Side-chain replacements in a minibinder against an AlpA family phage regulatory protein

The starting design is a 78-residue minibinder that lays its second and third helices against the target, a bacterial AlpA family phage regulatory protein. All structures and binding effects described here are computed and have yet to be tested by experiment.

Target sequence: MSELRLYRLADIIGDKKQGIKPIIPVGRSSWYRGVQDGRYPKPVMLTKATPAWRSDEIDALIEKVSQESAAQR

Starting design: SMRFYEYIKEGNDLIAKYPNDPTLQAKGKEFKANAAESRAVFEKAVKGGEDTDDIVAFVDYLYNIIKDRAAKAEAANQ

Co-folded model of the target and the binder:
């Protein structure tokens, strides 16, 4: 937890046109469904049209998903 | 695309349909403010020939928040 940052959508799910590799490789619609369903973190709003996500919450999501997958093996 | 404007229209229609649900009305104020700025972003991107997929997906998400609350308001009327 060295530095808190804010991620935009493309930083999280990637963007092939911009050459951005995904952190969490899901589709745009799947990401937002997960946000609404509480499976993924709620955004903070940089502007009324610009959602962003705290990096510490994205890190926690990765850990949670990793632990859930290991528990099912 | 035409789906962008449909999300805004459908969201506004649902907000108007359940005027007595205070949670929906509060979420509706946020929806309208976010949709207005999102519309400006969308129209600028269309005029500039830029990709609109992100802003369309965001407005779809805003609409689904309204739709889910409206469904709860409908259930409370039954």
């Amino acid at each position: 937890m060295s530095e808190l940052r804010l991620y935009r959508l493309a930083d999280i799910i990637g963007d092939k046109k911009q050459g951005i590799k995904p952190i969490i490789p899901v589709g745009r619609s799947s990401w937002y469904r997960g946000v609404q369903d509480g499976r993924y973190p709620k955004p903070v709003m940089l502007t009324k049209a610009t959602p962003a996500w705290r990096s510490d919450e994205i890190d926690a999501l990765i850990e949670k998903v990793s632990q859930e997958s290991a528990a099912q093996r | 695309s035409m789906r962008f404007y449909e999300y805004i229209k459908e969201g506004n229609d649902l907000i108007a349909k359940y005027p007595n649900d205070p949670t929906l009305q509060a979420k509706g104020k946020e929806f309208k403010a976010n949709a207005a700025e999102s519309r400006a972003v969308f129209e600028k991107a269309v005029k500039g020939g830029e990709d609109t997929d992100d802003i369309v997906a965001f407005v779809d998400y805003l609409y689904n928040i309204i739709k889910d609350r409206a469904a709860k308001a409908e259930a409370a009327n039954q």

Binder helix 2 meets the target's Thr47, Lys48 and Ala49. Helix 3 runs along the target helix bearing Arg28, Tyr32, Val35 and Gln36, with binder Phe58 lying against target Tyr32, Met45, Ala49 and Pro51. In the loop between these helices, binder Asp51 forms a salt bridge with target Lys17. Each step makes replacements in the binder and is compared with the baseline, the best design up to that point.

Step 1. In Glu37Asp/Asn64Gln, Glu37 originally hydrogen-bonds to target Thr47 and contacts Lys48 and Ala49, while Asn64 makes a backbone hydrogen bond to target Gln36. Scored against the target, the variant shows a predicted loss in affinity. Gln64 keeps its bond, but Asp37 touches only Lys48, probably being too short to reach Thr47. Binder Ala33 and Asn34 also lose Lys48, although Val41 gains target Ala49.

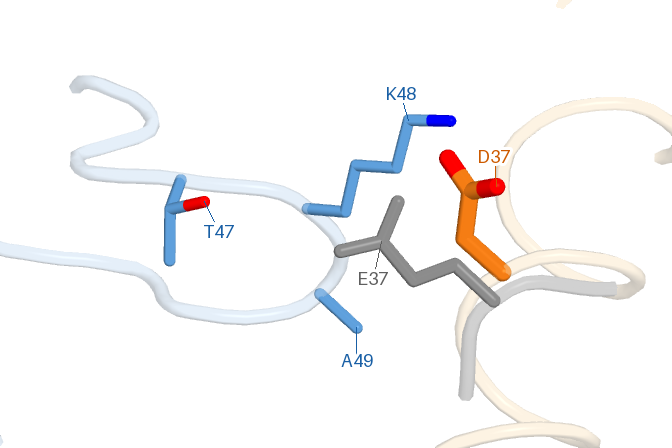
Glu37Asp beside target Thr47, Lys48 and Ala49, with the old side chain gray, the new one orange and target residues blue. These views use one predicted model apiece and draw its polar contacts as dashes; the discussion ignores those that don't recur across predictions.

Step 2. Ala40Glu/Asp53Glu alters Ala40, which has no steady target contact, and Asp53, which forms a salt bridge with target Arg28. The variant is thought to leave the binder much less able to bind. Glu53 keeps the bridge and Glu40 forms one with target Lys48, but binder Ala33 and Asn34 lose Lys48 and Glu37 loses its bond to Thr47. The new charge pair may draw Lys48 away from its former partners.

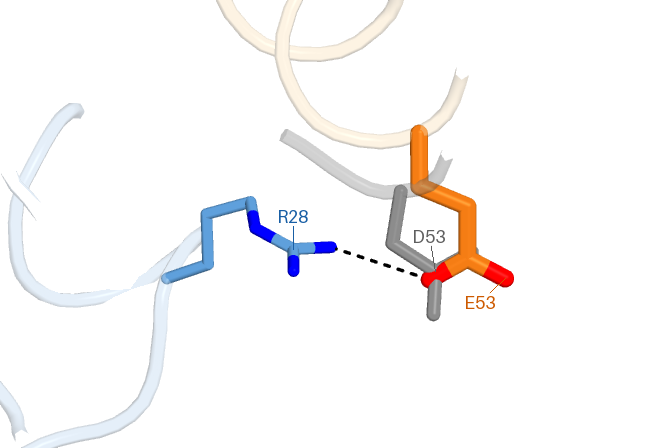
Asp53Glu beside target Arg28.

Step 3. Tyr61His/Asp68His changes two helix 3 residues: Tyr61 rests against target Tyr32, Val35 and Gln36, and Asp68 hydrogen-bonds to Gln36. Introduced into the baseline, the pair produces a large predicted loss in binding. The binder can no longer be placed reliably. The smaller, more polar histidine may cover the Tyr32 and Val35 surface poorly, though either replacement could be responsible.

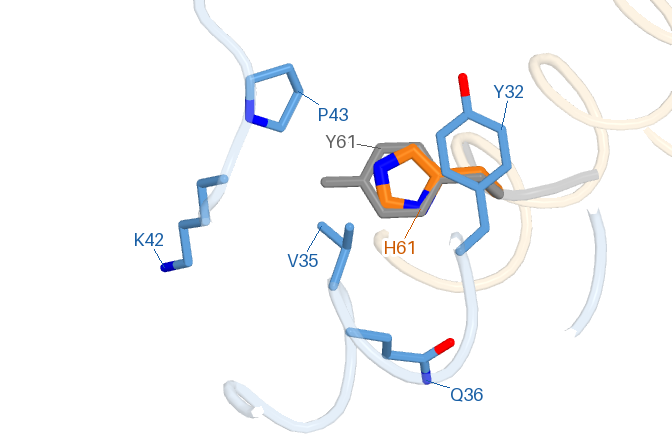
Tyr61His with target Tyr32, Val35, Gln36 and Pro43.

Step 4. Asn34Lys/Asp68Thr replaces Asn34, which contacts target Lys48, and Asp68, the hydrogen-bond partner of target Gln36. Predicted affinity increases relative to the baseline, and both replacements are carried forward. Lys34 still lies against Lys48 and Thr68 still bonds to Gln36, so the contacts do not explain the gain. Lysine's long aliphatic stem may offer better packing.

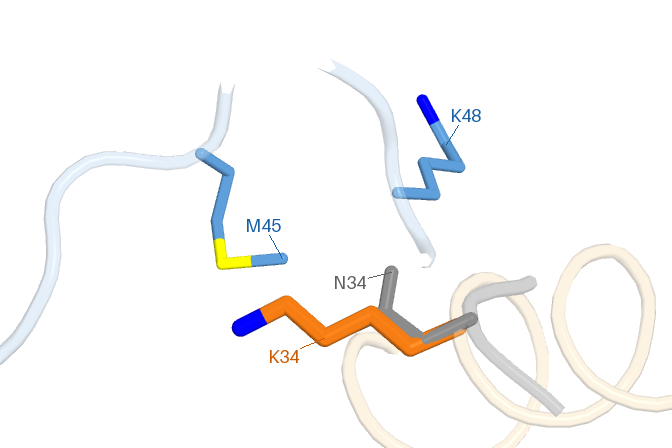
Asn34Lys beside target Met45 and Lys48.

Step 5. Asp54Leu/Ile55Val acts near the start of helix 3, where Asp54 forms a salt bridge with target Arg28 and Ile55 grazes target Ala49. The model expects binding to fall sharply. No dependable arrangement of the complex emerges. Leucine cannot pair with arginine's charge, which seems a likelier cause than trimming a marginal contact.

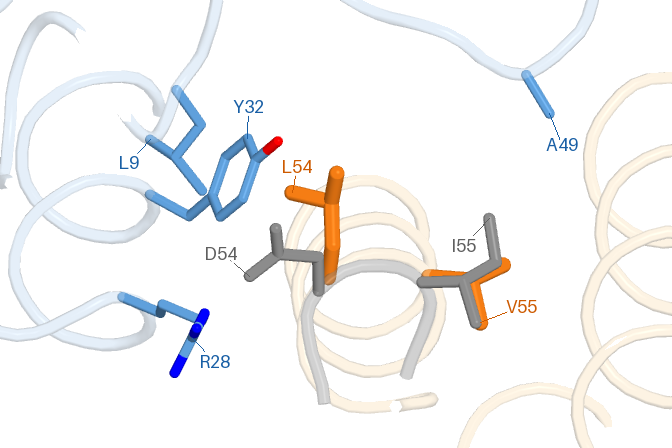
Asp54Leu/Ile55Val with target Leu9, Arg28, Tyr32 and Ala49.

Step 6. Asp54Ala/Tyr61Glu changes the same partner of target Arg28, together with the ring that covers target Tyr32, Val35 and Gln36. There is reason to expect much weaker binding. The binder's position becomes uncertain. Losing a salt bridge and putting a charge against a largely nonpolar patch could each account for this.

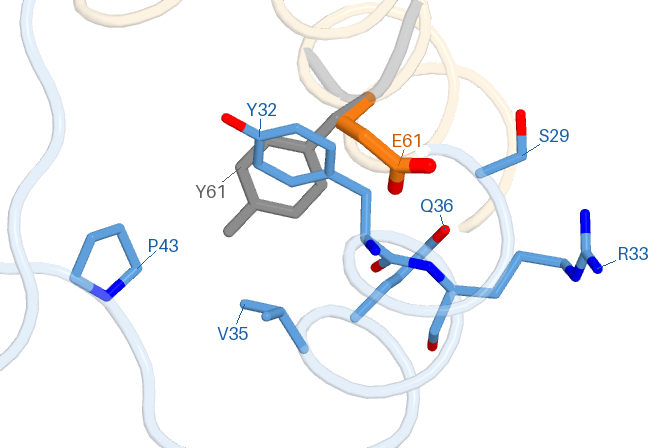
Tyr61Glu, overlaid on the earlier design's pose, with target Tyr32, Val35 and Gln36.

Step 7. Ala33Leu/Glu37Asn/Tyr61His involves both helices: Ala33 touches target Lys48, Glu37 bonds to target Thr47, and Tyr61 lies on target Tyr32 and Val35. Scored against the target, the variant shows a large predicted loss in affinity. Its docking is unresolved. Asparagine may lack the reach of Glu37, and histidine recurs from step 3, but the effects cannot be separated.

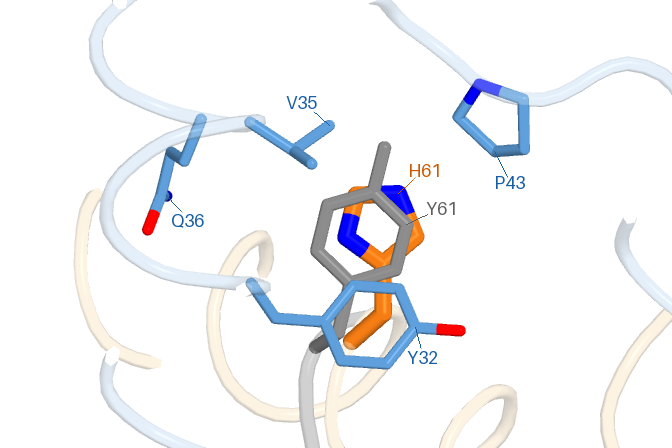
Tyr61His with target Tyr32, Val35, Gln36 and Pro43.

Step 8. Ala33Glu/Tyr61Trp again changes the alanine beside target Lys48 and the tyrosine against target Tyr32, Val35 and Gln36. The variant is thought to leave the binder far less able to bind. The model finds no trustworthy placement. Aromatic character at position 61 may not suffice if the site needs tyrosine's shape, though a larger residue at 33 could also interfere.

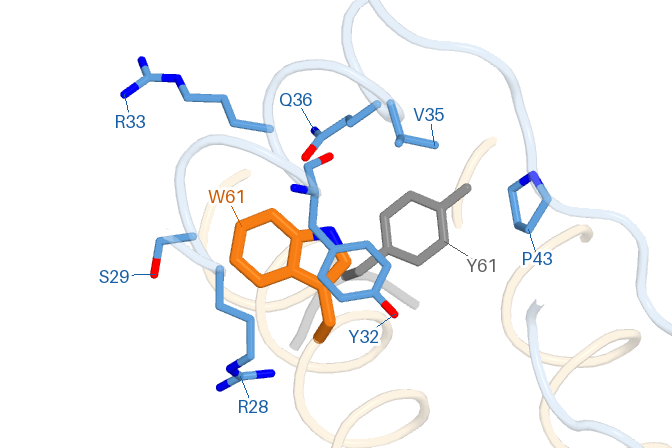
Tyr61Trp with target Tyr32, Val35 and Gln36 among the surrounding residues.

Step 9. Glu6Gln/Pro19Ser/Asp60Glu alters residues in helix 1, the following loop and helix 3, none in steady contact with the target. Introduced into the baseline, the set produces a predicted gain in binding, and all three are kept. Gln6 and Ser19 make no lasting contact, and Glu60 only brushes target Ser29. The contacts say little about the cause; glutamate favors helices more than aspartate does and might steady helix 3.

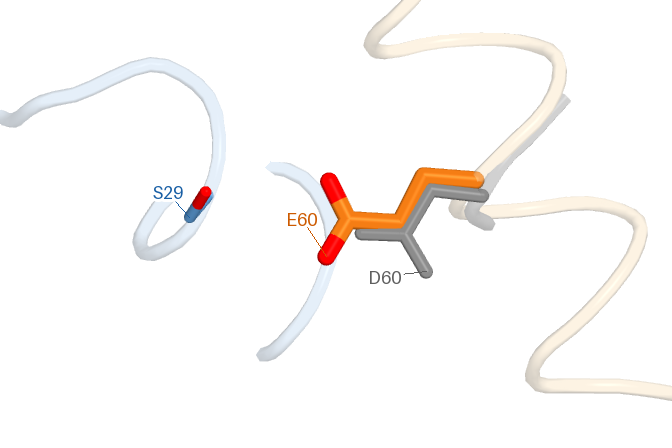
Asp60Glu beside target Ser29.

Step 10. Glu37Leu/Ala57Arg replaces Glu37, which engages target Thr47, Lys48 and Ala49, and Ala57, which sits against target Arg28 and Tyr32. Predicted affinity decreases greatly relative to the baseline. The complex has no well-defined geometry. Leucine's side chain cannot hydrogen-bond to Thr47, and arginine would probably bring both bulk and like charge up against Arg28.

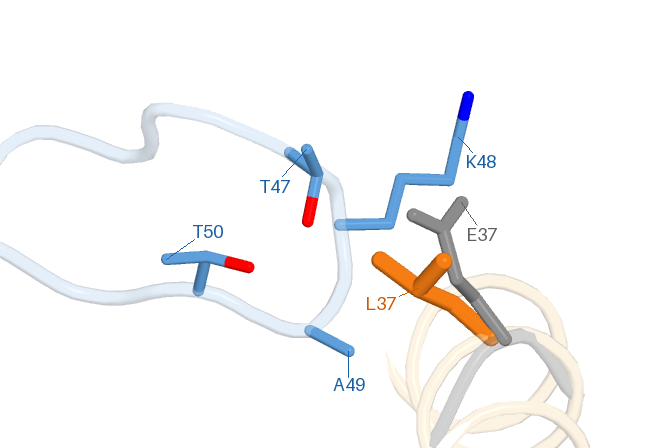
Glu37Leu, overlaid on the earlier design's pose, with target Thr47, Lys48, Ala49 and Thr50.

Step 11. Lys34Glu/Glu37Phe changes two helix 2 residues that contact target Lys48, with Glu37 also bonding to Thr47. The model expects binding to fall steeply. It cannot settle on a bound position. Phenylalanine offers Thr47 no comparable hydrogen bond, and an acid at 34 evidently does not compensate, despite the nearby target lysine.

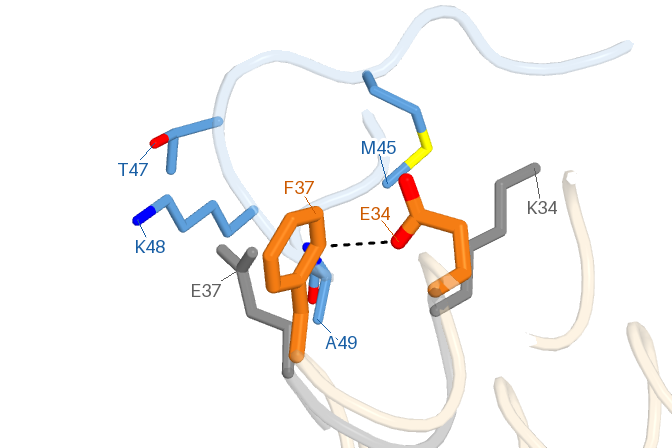
Lys34Glu/Glu37Phe with target Met45, Thr47, Lys48 and Ala49.

Step 12. Glu37Val/Ser38Gly/Asp53Leu replaces the partner of target Thr47, a serine at the edge of target Ala49, and an aspartate that lies against target Arg28 and pairs with its charge. There is reason to expect far weaker binding. No reliable complex is obtained. Valine gives up the Thr47 bond, and both valine and glycine may destabilize helix 2; the part played by Leu53 is unclear.

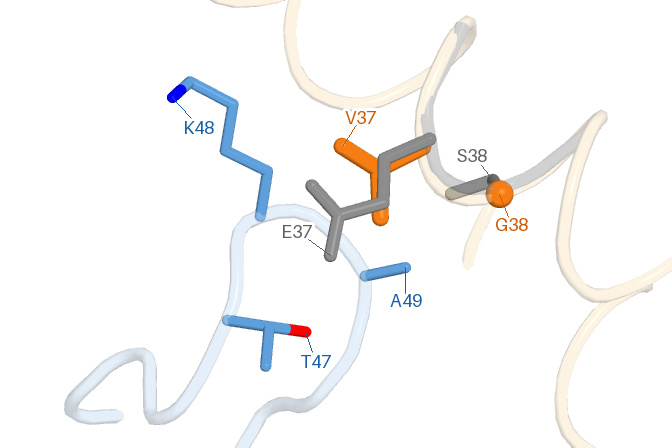
Glu37Val/Ser38Gly, overlaid on the earlier design's pose, with target Thr47, Lys48 and Ala49.

Step 13. In Lys34Ser/Val41Lys/Asp53Glu, the original residues respectively contact target Lys48, skim Ala49 and bridge to Arg28. Scored against the target, the variant shows essentially no predicted change in affinity, and the baseline stands. Ser34 bonds to the backbone of target Lys48, Lys41 to Thr50 and the Ala49 backbone, and Glu37 to the Lys48 and Ala49 backbone. Glu53 keeps the bridge. These new bonds may be offset by Lys41 approaching the like-charged target Arg8 and binder Asp54 losing contact with target Leu9.

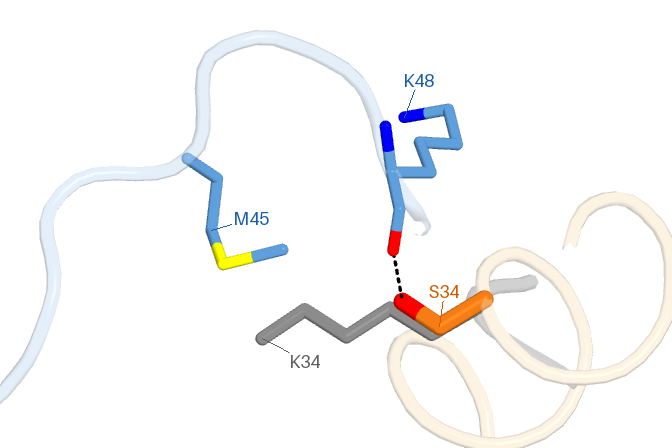
Lys34Ser beside target Met45 and Lys48.

Step 14. Asp53Gln/Ala57Gln/Ile65Met runs along helix 3, where Asp53 pairs with target Arg28, Ala57 abuts Arg28 and Tyr32, and Ile65 lightly touches target Gln36. The variant is thought to leave the binder much less able to bind. Its placement is uncertain. As in step 10, a long side chain at 57 may hold the helix off the target, though the other replacements could contribute.

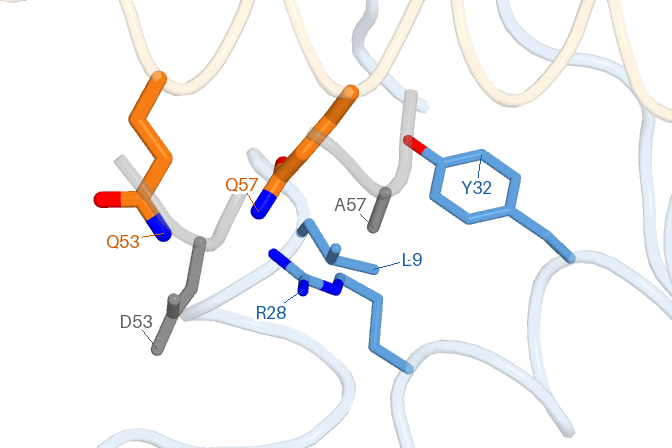
Asp53Gln/Ala57Gln with target Leu9, Arg28 and Tyr32.

Step 15. Lys34Glu/Asp51Tyr changes Lys34, against target Lys48, and the loop residue Asp51, by now only in slight contact with target Lys17. Introduced into the baseline, the pair produces a large predicted loss in binding. The binding mode is left undefined. Glu34 also appears in step 11, which casts suspicion on it, but tyrosine could equally disturb the binder's loop.

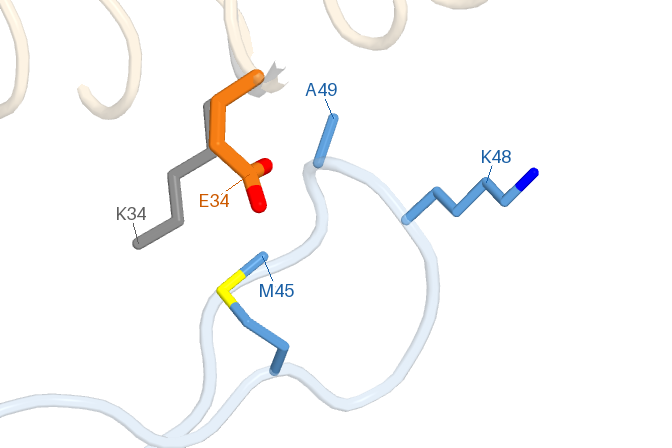
Lys34Glu with target Met45, Lys48 and Ala49.

Step 16. Glu30Asp/Asp53Ala replaces Glu30 of helix 2, which has no steady target contact, and Asp53, which touches target Arg28 and forms a salt bridge with it. Predicted affinity increases relative to the baseline, and both replacements are retained. Asp30 makes no lasting contact, while Ala53 rests against Arg28 without the bridge. That bridge appears dispensable, perhaps because binder Asp54 already pairs with the arginine. Neither replacement can be credited alone.

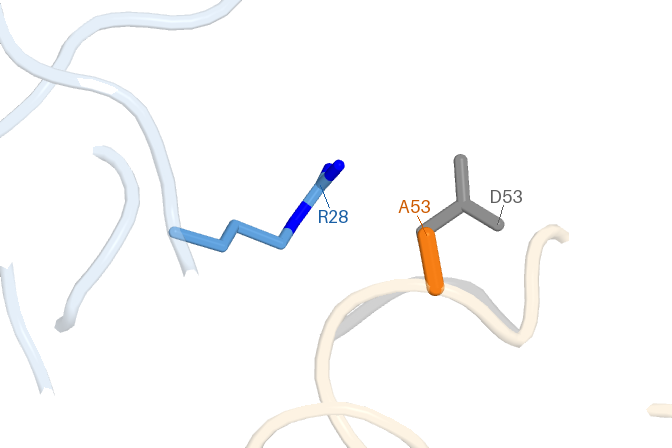
Asp53Ala beside target Arg28.

Step 17. Glu37Asp/Ser38Asp changes the partner of target Thr47 and the adjacent serine, which grazes target Lys48 and Ala49. The model expects binding to fall markedly, and the baseline stands. The binder cannot be positioned with confidence. Asp37 probably falls short of Thr47, as in step 1, and neighboring aspartates may weaken the helix.

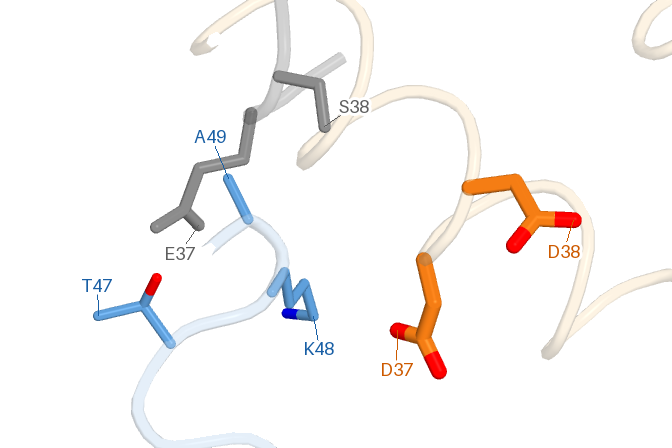
Glu37Asp/Ser38Asp, overlaid on the earlier design's pose, with target Thr47, Lys48 and Ala49.

The best design overall is that of step 16, carrying Glu6Gln/Pro19Ser/Glu30Asp/Asn34Lys/Asp53Ala/Asp60Glu/Asp68Thr. It is predicted to bind far better than the starting design, with a confidently modelled interface in which binder Lys34 touches target Met45 as well as Lys48.

Final design: SMRFYQYIKEGNDLIAKYSNDPTLQAKGKDFKAKAAESRAVFEKAVKGGEDTADIVAFVEYLYNIIKTRAAKAEAANQ

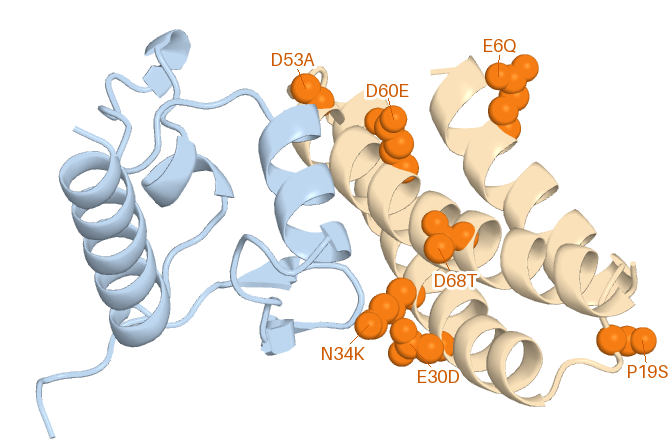
The final complex, with the target pale blue, the binder pale orange and side chains that differ from the start shown as orange spheres.

The predictions favor a binder with glutamate at 37 to reach target Thr47, aspartate at 54 to pair with Arg28, and tyrosine at 61 to cover Tyr32, Val35 and Gln36. They also favor small residues at 33, beside target Lys48, and at 57, against Arg28 and Tyr32. Every variant altering one of these positions is predicted to bind less well, although each carries other replacements too. Binder Phe58, never varied, supplies an aromatic ring to the target's Tyr32, Met45, Ala49 and Pro51.

There is more latitude elsewhere in the binder: lysine or serine is accommodated at 34, alanine can replace the acid at 53, and threonine at 68 preserves the hydrogen bond to target Gln36. The predictions argue against shortening Glu37, making positions 37 or 54 nonpolar, substituting Tyr61, or enlarging Ala57. They also discourage adding acids around target Lys48 merely to match its charge, since variants with one at 33, 34, 38 or 40 all have much lower computed affinity.